The binder covered a helical surface of an HTH araC/xylS-type domain-containing protein from Lachnoclostridium sp. An131. This surface was largely hydrophobic, with a few charged side chains toward one end.

Target sequence: MLLFLTPLPLLLHEQDGMLRELFKMIYTEGKRKEANPYIIEYLLKLLLTSMIRQAELSSYSNRFVREVIPYIHEHFTEKITLDTLADLAHISVSYLSRRFKQYTGMTVVSYINHLRIEAAKQLLASTDSSASEIAWQVGFESPKYFHRIFKAETGESPSAFRRAYQAIR

Starting binder, a 73-residue minibinder: NLEELQKELKKLEEKRSRQMSKAIDFIVEGGPNGTVGTAAFIAELAGKINKIVATRKKIDKVLDKIADIIANS

Predicted complex (target, then binder):
């Protein structure tokens, strides 16, 4: 169902529909009763290689992929400053902000918040920790802000999300 | 010993299955909001693939040991 909606911005840039077919093949193989893990691994690698090829990555542009993005993924539960990211890329904060949005389609803050919300969803599903405790654990500076961002991204409050998950179990 | 290797193989195969399910979920969920850009998606997908490959390499080593035992019996 959701394969037709998944990463629509990426699919809008492809010229021959290859990425869309790869997403479909990966989903279809993953749903087989006797899925072949070597087929899935090959398709995932082909998807990755094809996406890299379609992204216009120069050596200068690759610094975001090689340094800034991985740093954010490793440290998003801690405080991340624009100065730290700009230092990693050897550029000014204002240039970082423009290049980050150009490459990711998102502001730095929105990108970090997205990662924090994804981590919060896992904690809501796997622990009994309060929403306030989870907000601090995933790196939000206040539970009120966490609630706002969580609802904006998921469509429901953290409590409602947990209840829906528990009702299914 | 063969029994221990077979038990290890089962654990590794279950781990790979979970890693693949997480990668498939990430792919399915990565576009609905349009909040994850191309570079971020690529970097995270690469990380998930690296974990799957590492587990597969461990599986291959266990399978080689099992094959050696069978060939020598």
């Amino acid at each position: 169902m959701l394969l037709f909606l998944t990463p629509l911005p990426l699919l809008l840039h492809e010229q021959d529909g290859m990425l869309r077919e790869l997403f479909k093949m990966i989903y279809t193989e993953g749903k087989r009763k006797e899925a072949n893990p070597y087929i899935i691994e090959y398709l995932l690698k082909l998807l990755l290689t094809s996406m890299i090829r379609q992204a216009e990555l120069s050596s200068y542009s690759n610094r975001f992929v090689r340094e800034v993005i991985p740093y954010i993924h490793e440290h998003f539960t801690e405080k991340i400053t624009l100065d730290t990211l700009a230092d990693l890329a050897h550029i000014s904060v204002s240039y970082l902000s423009r290049r980050f949005k150009q490459y990711t389609g998102m502001t730095v803050v929105s990108y970090i918040n997205h990662l924090r919300i994804e981590a919060a969803k896992q904690l809501l599903a796997s622990t009994d920790s309060s929403a306030s405790e989870i907000a601090w654990q995933v790196g939000f500076e206040s539970p009120k802000y966490f609630h706002r961002i969580f609802k904006a991204e998921t469509g429901e409050s953290p409590s409602a999300f947990r209840r829906a998950y528990q009702a299914i179990r | 010993n063969l029994e221990e290797l077979q038990k290890e193989l089962k654990k590794l195969e279950e781990k790979r299955s979970r890693q693949m399910s997480k990668a498939i979920d990430f792919i399915v969920e990565g576009g609905p909001n349009g909040t994850v850009g191309t570079a971020a998606f690529i970097a995270e997908l690469a990380g998930k693939i690296n974990k799957i490959v590492a587990t597969r390499k461990k599986i291959d080593k266990v399978l080689d040991k099992i094959a050696d035992i069978i060939a020598n019996s």

All structures and outcomes were computed rather than measured, with each change judged by how a structure prediction model scored the interface. Each variant was built on, and compared with, the best design so far, called the incumbent.

## Variant 1: I27Q/V53I

Ile27, in the binder's first helix, packed against target Phe23, Ile26 and Leu47, while Val53, in the second, grazed target Glu41 and Lys45. The variant was inferior by the score. The binder shifted, and although Ile53 packed on Lys45, Gln27 lost Leu47. A polar amide may have suited this greasy patch poorly.

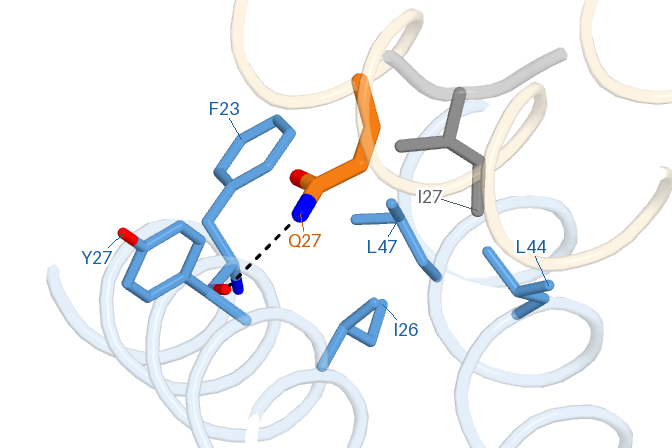
I27Q near target Phe23, Ile26 and Leu47, with the old side chain gray, the new one orange and target residues blue. Each close-up shows one of several predicted models, with close polar atoms joined by dashes; the text counts only contacts that most of the models share.

## Variant 2: S21A/G31F/A43Q/V53T

Binder Ser21 and Ala43 had no steady target contacts, Gly31 brushed target Leu8, and Val53 lay loosely against target Glu41 and Lys45. This combination was predicted to bind better and became the incumbent.

In a shifted pose, Phe31 packed on target Leu19 and Arg20, and Thr53 hydrogen-bonded to Glu41 and Lys45. Ala21 only skimmed the target, and Gln43 stayed clear. The added ring and hydroxyl were both plausible contributors, but neither was tested alone.

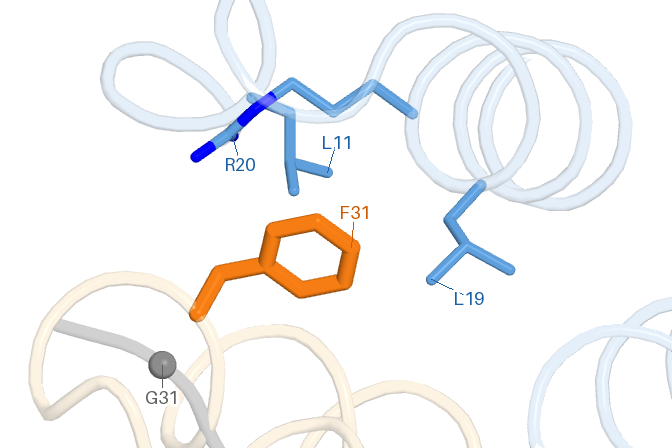
G31F near target Leu11, Leu19 and Arg20, with the old binder laid onto the new pose.

## Variant 3: P32A/I59V

Neither Pro32 nor Ile59 of the binder touched the target consistently. Their replacement was predicted to stabilize the complex, and both mutations were kept. Ala32 still made no steady contact and Val59 only grazed target Tyr38, so the contacts did not explain the gain.

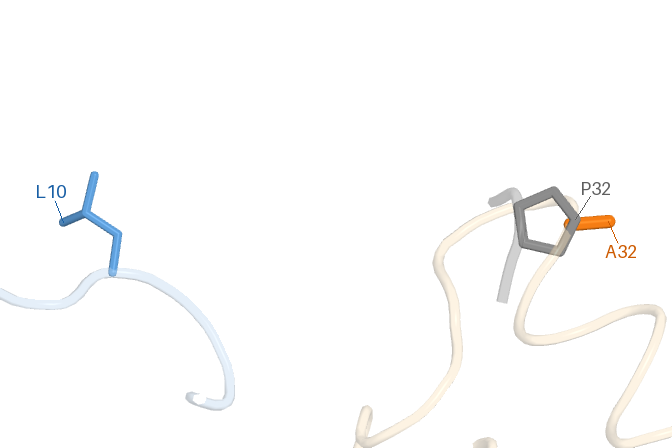
P32A with target Leu10.

## Variant 4: I27R/R56L

Binder Ile27 now rested on target Phe23 and Leu47. Binder Arg56 packed on target Tyr38 and Glu41 and formed a salt bridge with the latter, despite the like charge of target Lys45 nearby. The variant was predicted to bind far worse. The model could not place it confidently, leaving its contacts unknown, but burying a charge at position 27 would probably have been costly.

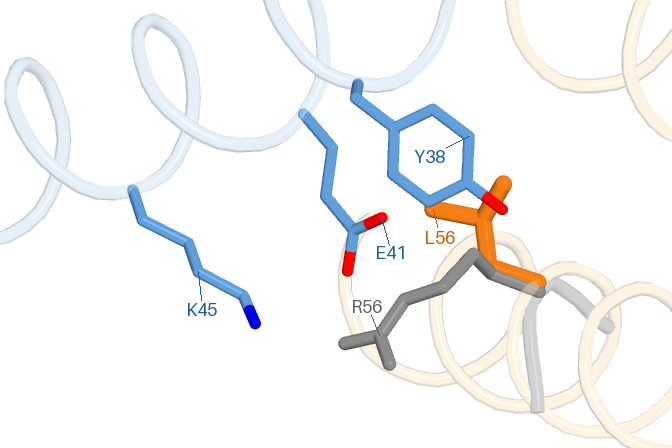
R56L near target Tyr38, Glu41 and Lys45, with the variant laid onto the earlier design's pose.

## Variant 5: R16E/F31V

In the binder's first helix, Arg16 leaned on target Pro37, and Phe31 covered target Leu19, Arg20 and Phe23. These mutations were predicted to destabilize the complex severely. The binder moved, Glu16 barely reached Pro37, and Val31 retained only Phe23. Valine was probably too small to replace the ring, and Glu16 may also have been repelled by target Glu41.

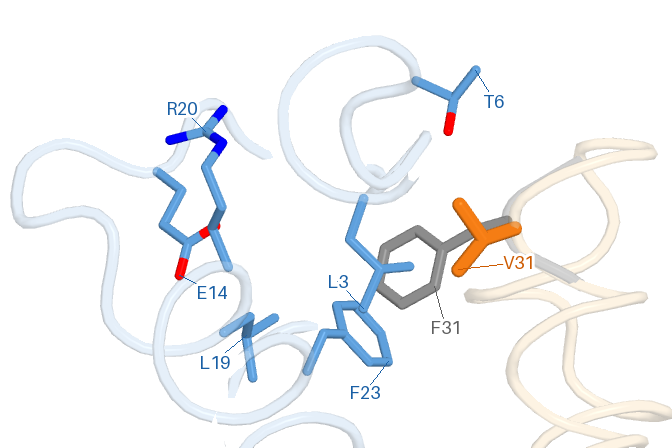
F31V near target Leu19, Arg20 and Phe23.

## Variant 6: M20I/A23L/F31Y/I52E

Binder Met20 spanned target Pro37, Ile40 and Glu41, and Ala23 brushed target Leu44. Phe31 lay on target Leu19, Arg20 and Phe23, and binder Ile52 on Glu41. By the score, the variant was inferior.

Leu23 gained packing on Leu44, but Ile20 lost Glu41 and Tyr31 kept only Phe23. Glu52 put a negative charge beside Glu41, which gained a salt bridge to binder Arg16 but lost its hydrogen bond to Thr53. Repulsion and reduced packing may both have mattered.

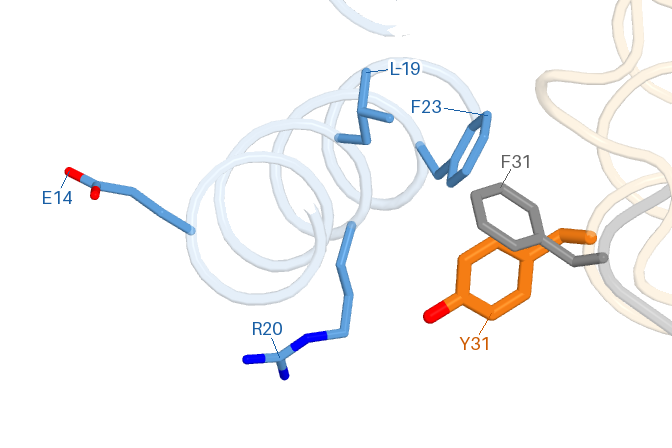
F31Y near target Glu14, Leu19, Arg20 and Phe23.

## Variant 7: F41K/R56F

In the second helix, binder Phe41 packed on target Met51, while Arg56 met target Tyr38 and Glu41. Predicted binding was worse. Lys41 scarcely touched Met51, and Phe56 packed on target Pro37, Tyr38 and Glu41 without a salt bridge. Binder Thr53 also lost its hydrogen bond to target Lys45. Trading a ring for a charge beside methionine was one likely cost.

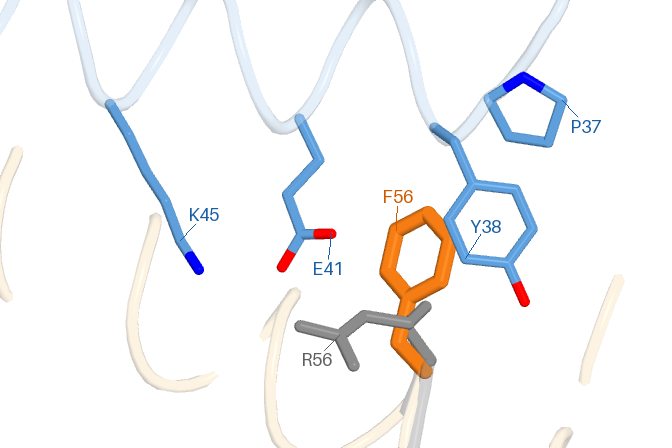
R56F near target Pro37, Tyr38, Glu41 and Lys45.

## Variant 8: S17A/V36I

Binder Ser17 had no steady partner, and Val36, in the loop between the helices, packed on target Met51. The score was essentially unchanged, so the incumbent stayed. Ala17 grazed target Leu2 and Ile36 kept Met51, suggesting that the extra methyl group found little more to cover.

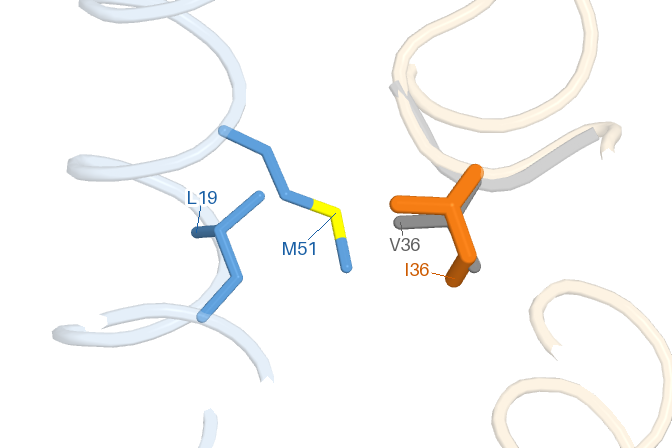
V36I near target Leu19 and Met51, with the old binder laid onto the new pose.

## Variant 9: V28G/L45F

Binder Val28 contacted target Phe23 and Tyr27, while Leu45 sat on target Leu48 and Met51. The variant proved superior by the score and became the incumbent. Gly28 barely met Phe23, but Phe45 reached across target Leu44, Leu47, Leu48 and Met51. Fuller coverage of this hydrophobic patch probably helped, though the two mutations were not separated.

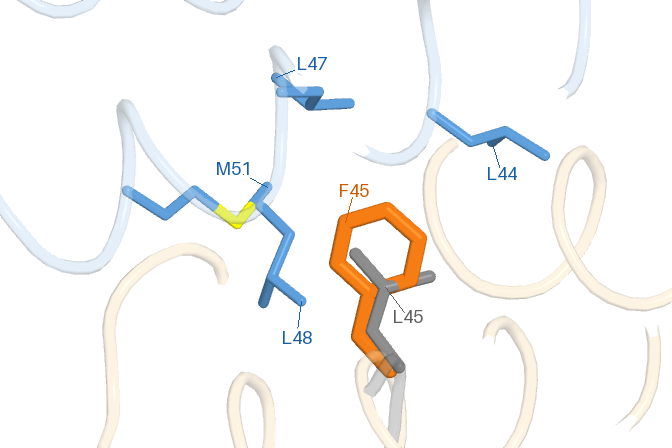
L45F among target Leu44, Leu47, Leu48 and Met51.

## Variant 10: F31N/I42S

Binder Phe31 packed on target Leu19, Arg20 and Phe23, and Ile42 on target Met51 and Ile52. The model predicted much worse binding. In an altered pose, Asn31 hydrogen-bonded to the backbone of target Pro7 and packed on Leu8, while Ser42 only skimmed the target. One hydrogen bond apparently could not repay the lost hydrophobic packing.

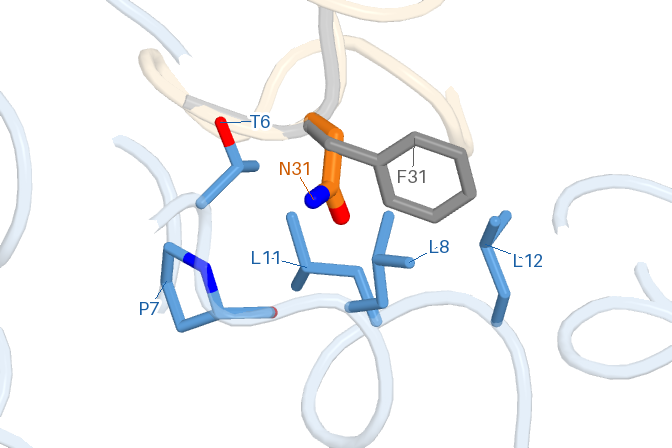
F31N near target Pro7 and Leu8, with the old binder laid onto the new pose.

## Variant 11: I27W/I49A

Binder Ile27 touched target Phe23 and Leu47, and Ile49 lay against target Leu44, Lys45 and Leu48. The pair was predicted to destabilize the complex greatly. Trp27 added target Leu19 and Met51, but the pose shifted and binder Phe31 lost Leu19 and Phe23. Ala49 barely reached Leu48. The bulky indole may have displaced its neighbors while alanine left a gap.

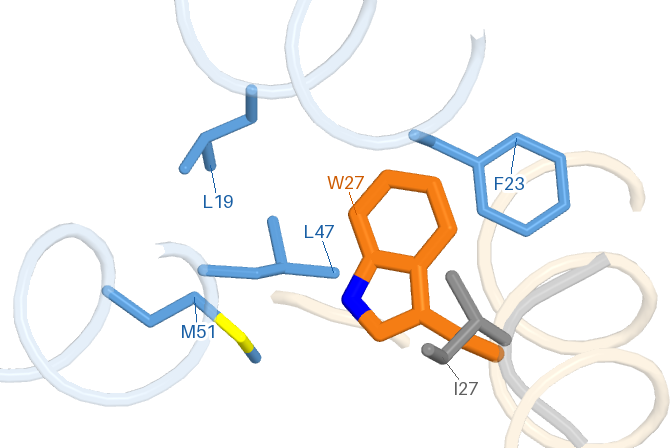
I27W near target Leu19, Phe23, Leu47 and Met51, with the old binder laid onto the new pose.

## Variant 12: I27K/A46L

Binder Ile27 sat on target Phe23 and Leu47, and Ala46 fitted against target Leu48. This variant was far inferior by the score. The binder shifted, Lys27 exchanged Leu47 for target Ile26, and Leu46 found no new partner. A charge in the hydrophobic patch, crowding at position 46, or both could have been responsible.

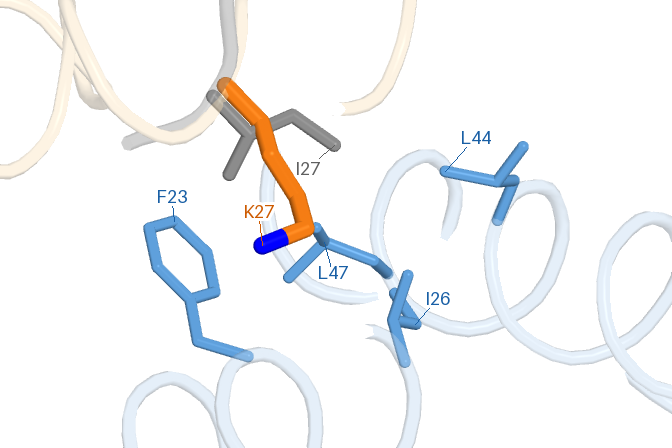
I27K near target Phe23, Ile26, Leu44 and Leu47.

## Variant 13: I27L/F31W

Binder Ile27 and Phe31 shared target Phe23, with the former also on Leu47 and the latter on Leu19 and Arg20. The variant was predicted to bind worse. Leu27 kept the same partners. Trp31 lost Leu19, instead packing on target Leu8 and hydrogen-bonding to Thr6 and the Leu3 backbone. The larger ring may have driven the accompanying pose shift, which cost binder Ile24 and Val36 some packing.

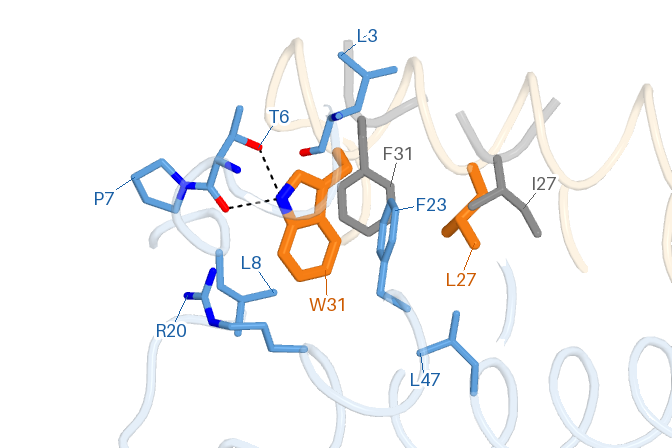
F31W and I27L near target Leu3, Thr6, Leu8, Arg20, Phe23 and Leu47.

## Variant 14: R16K/I24V/G37D/R56N

Binder Arg16 touched target Pro37, Ile24 packed on target Phe23 and Ile26, Gly37 grazed target Met51 and Ala55, and Arg56 met target Tyr38 and Glu41. Predicted binding was far worse. Lys16 made only glancing contacts, Val24 lost Ile26, Asp37 had no steady partner, and Asn56 kept just a hydrogen bond to Glu41. Several small losses may have added up.

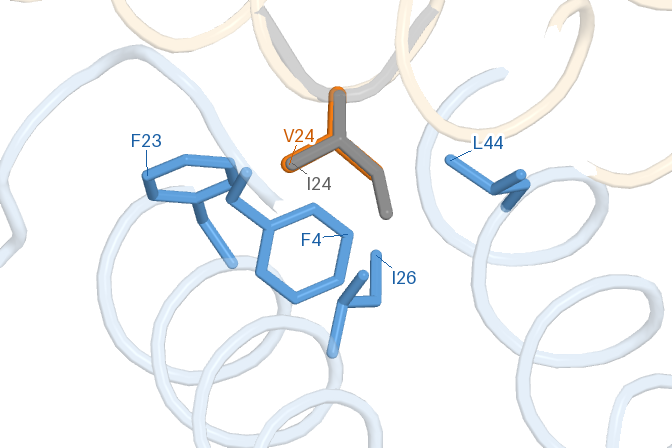
I24V near target Phe23 and Ile26, with the old binder laid onto the new pose.

## Variant 15: F45Y/R56M

Binder Phe45 covered target Leu44, Leu47, Leu48 and Met51, and Arg56 held its salt bridge to target Glu41. The variant scored about level with the incumbent and was not adopted. Tyr45 preserved the packing and hydrogen-bonded to the Leu44 backbone, while Met56 packed on target Pro37, Tyr38 and Glu41. Either the salt bridge was dispensable or the new contacts offset its loss.

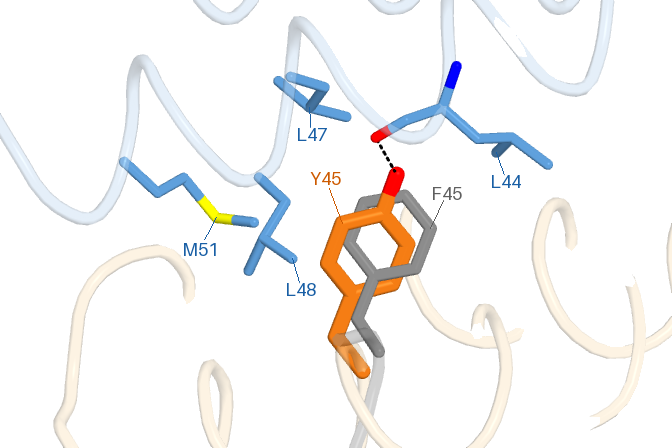
F45Y among target Leu44, Leu47, Leu48 and Met51.

## The best design and its interface

Variant 9, carrying S21A/V28G/G31F/P32A/A43Q/L45F/V53T/I59V, was the best overall. It was far superior to the start by the score, and its interface was confidently predicted.

Final sequence: NLEELQKELKKLEEKRSRQMAKAIDFIGEGFANGTVGTAAFIQEFAGKINKITATRKKVDKVLDKIADIIANS

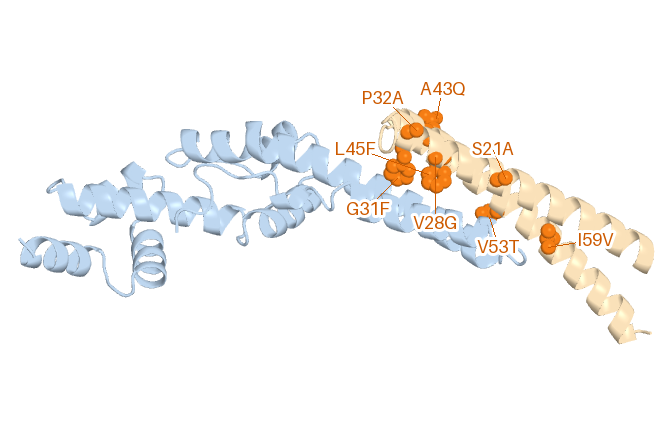
The final complex, with the target pale blue, the binder pale orange and side chains differing from the start as orange spheres.

The predictions favored a continuous hydrophobic binder face. Isoleucines at 24 and 27 lay on target Phe23, phenylalanine at 31 reached target Leu19 and Arg20, and an aromatic ring at 45 spanned target Leu44, Leu47, Leu48 and Met51. Binder Met20, Val36, Phe41, Ile42, Ala46 and Ile49 completed the packing. At the polar end, the favored design offered Thr53 to target Glu41 and Lys45, Asp60 to target Tyr38, and a long side chain at 56, where methionine was tolerated alongside Tyr45.

Because mutations always came in groups, the warnings were tentative. The predictions disfavored polar, charged or oversized residues at binder position 27, every tested replacement of Phe31, shrinking Ile24, Ile42 or Ile49, a charge at 41, and acidic side chains near target Glu41.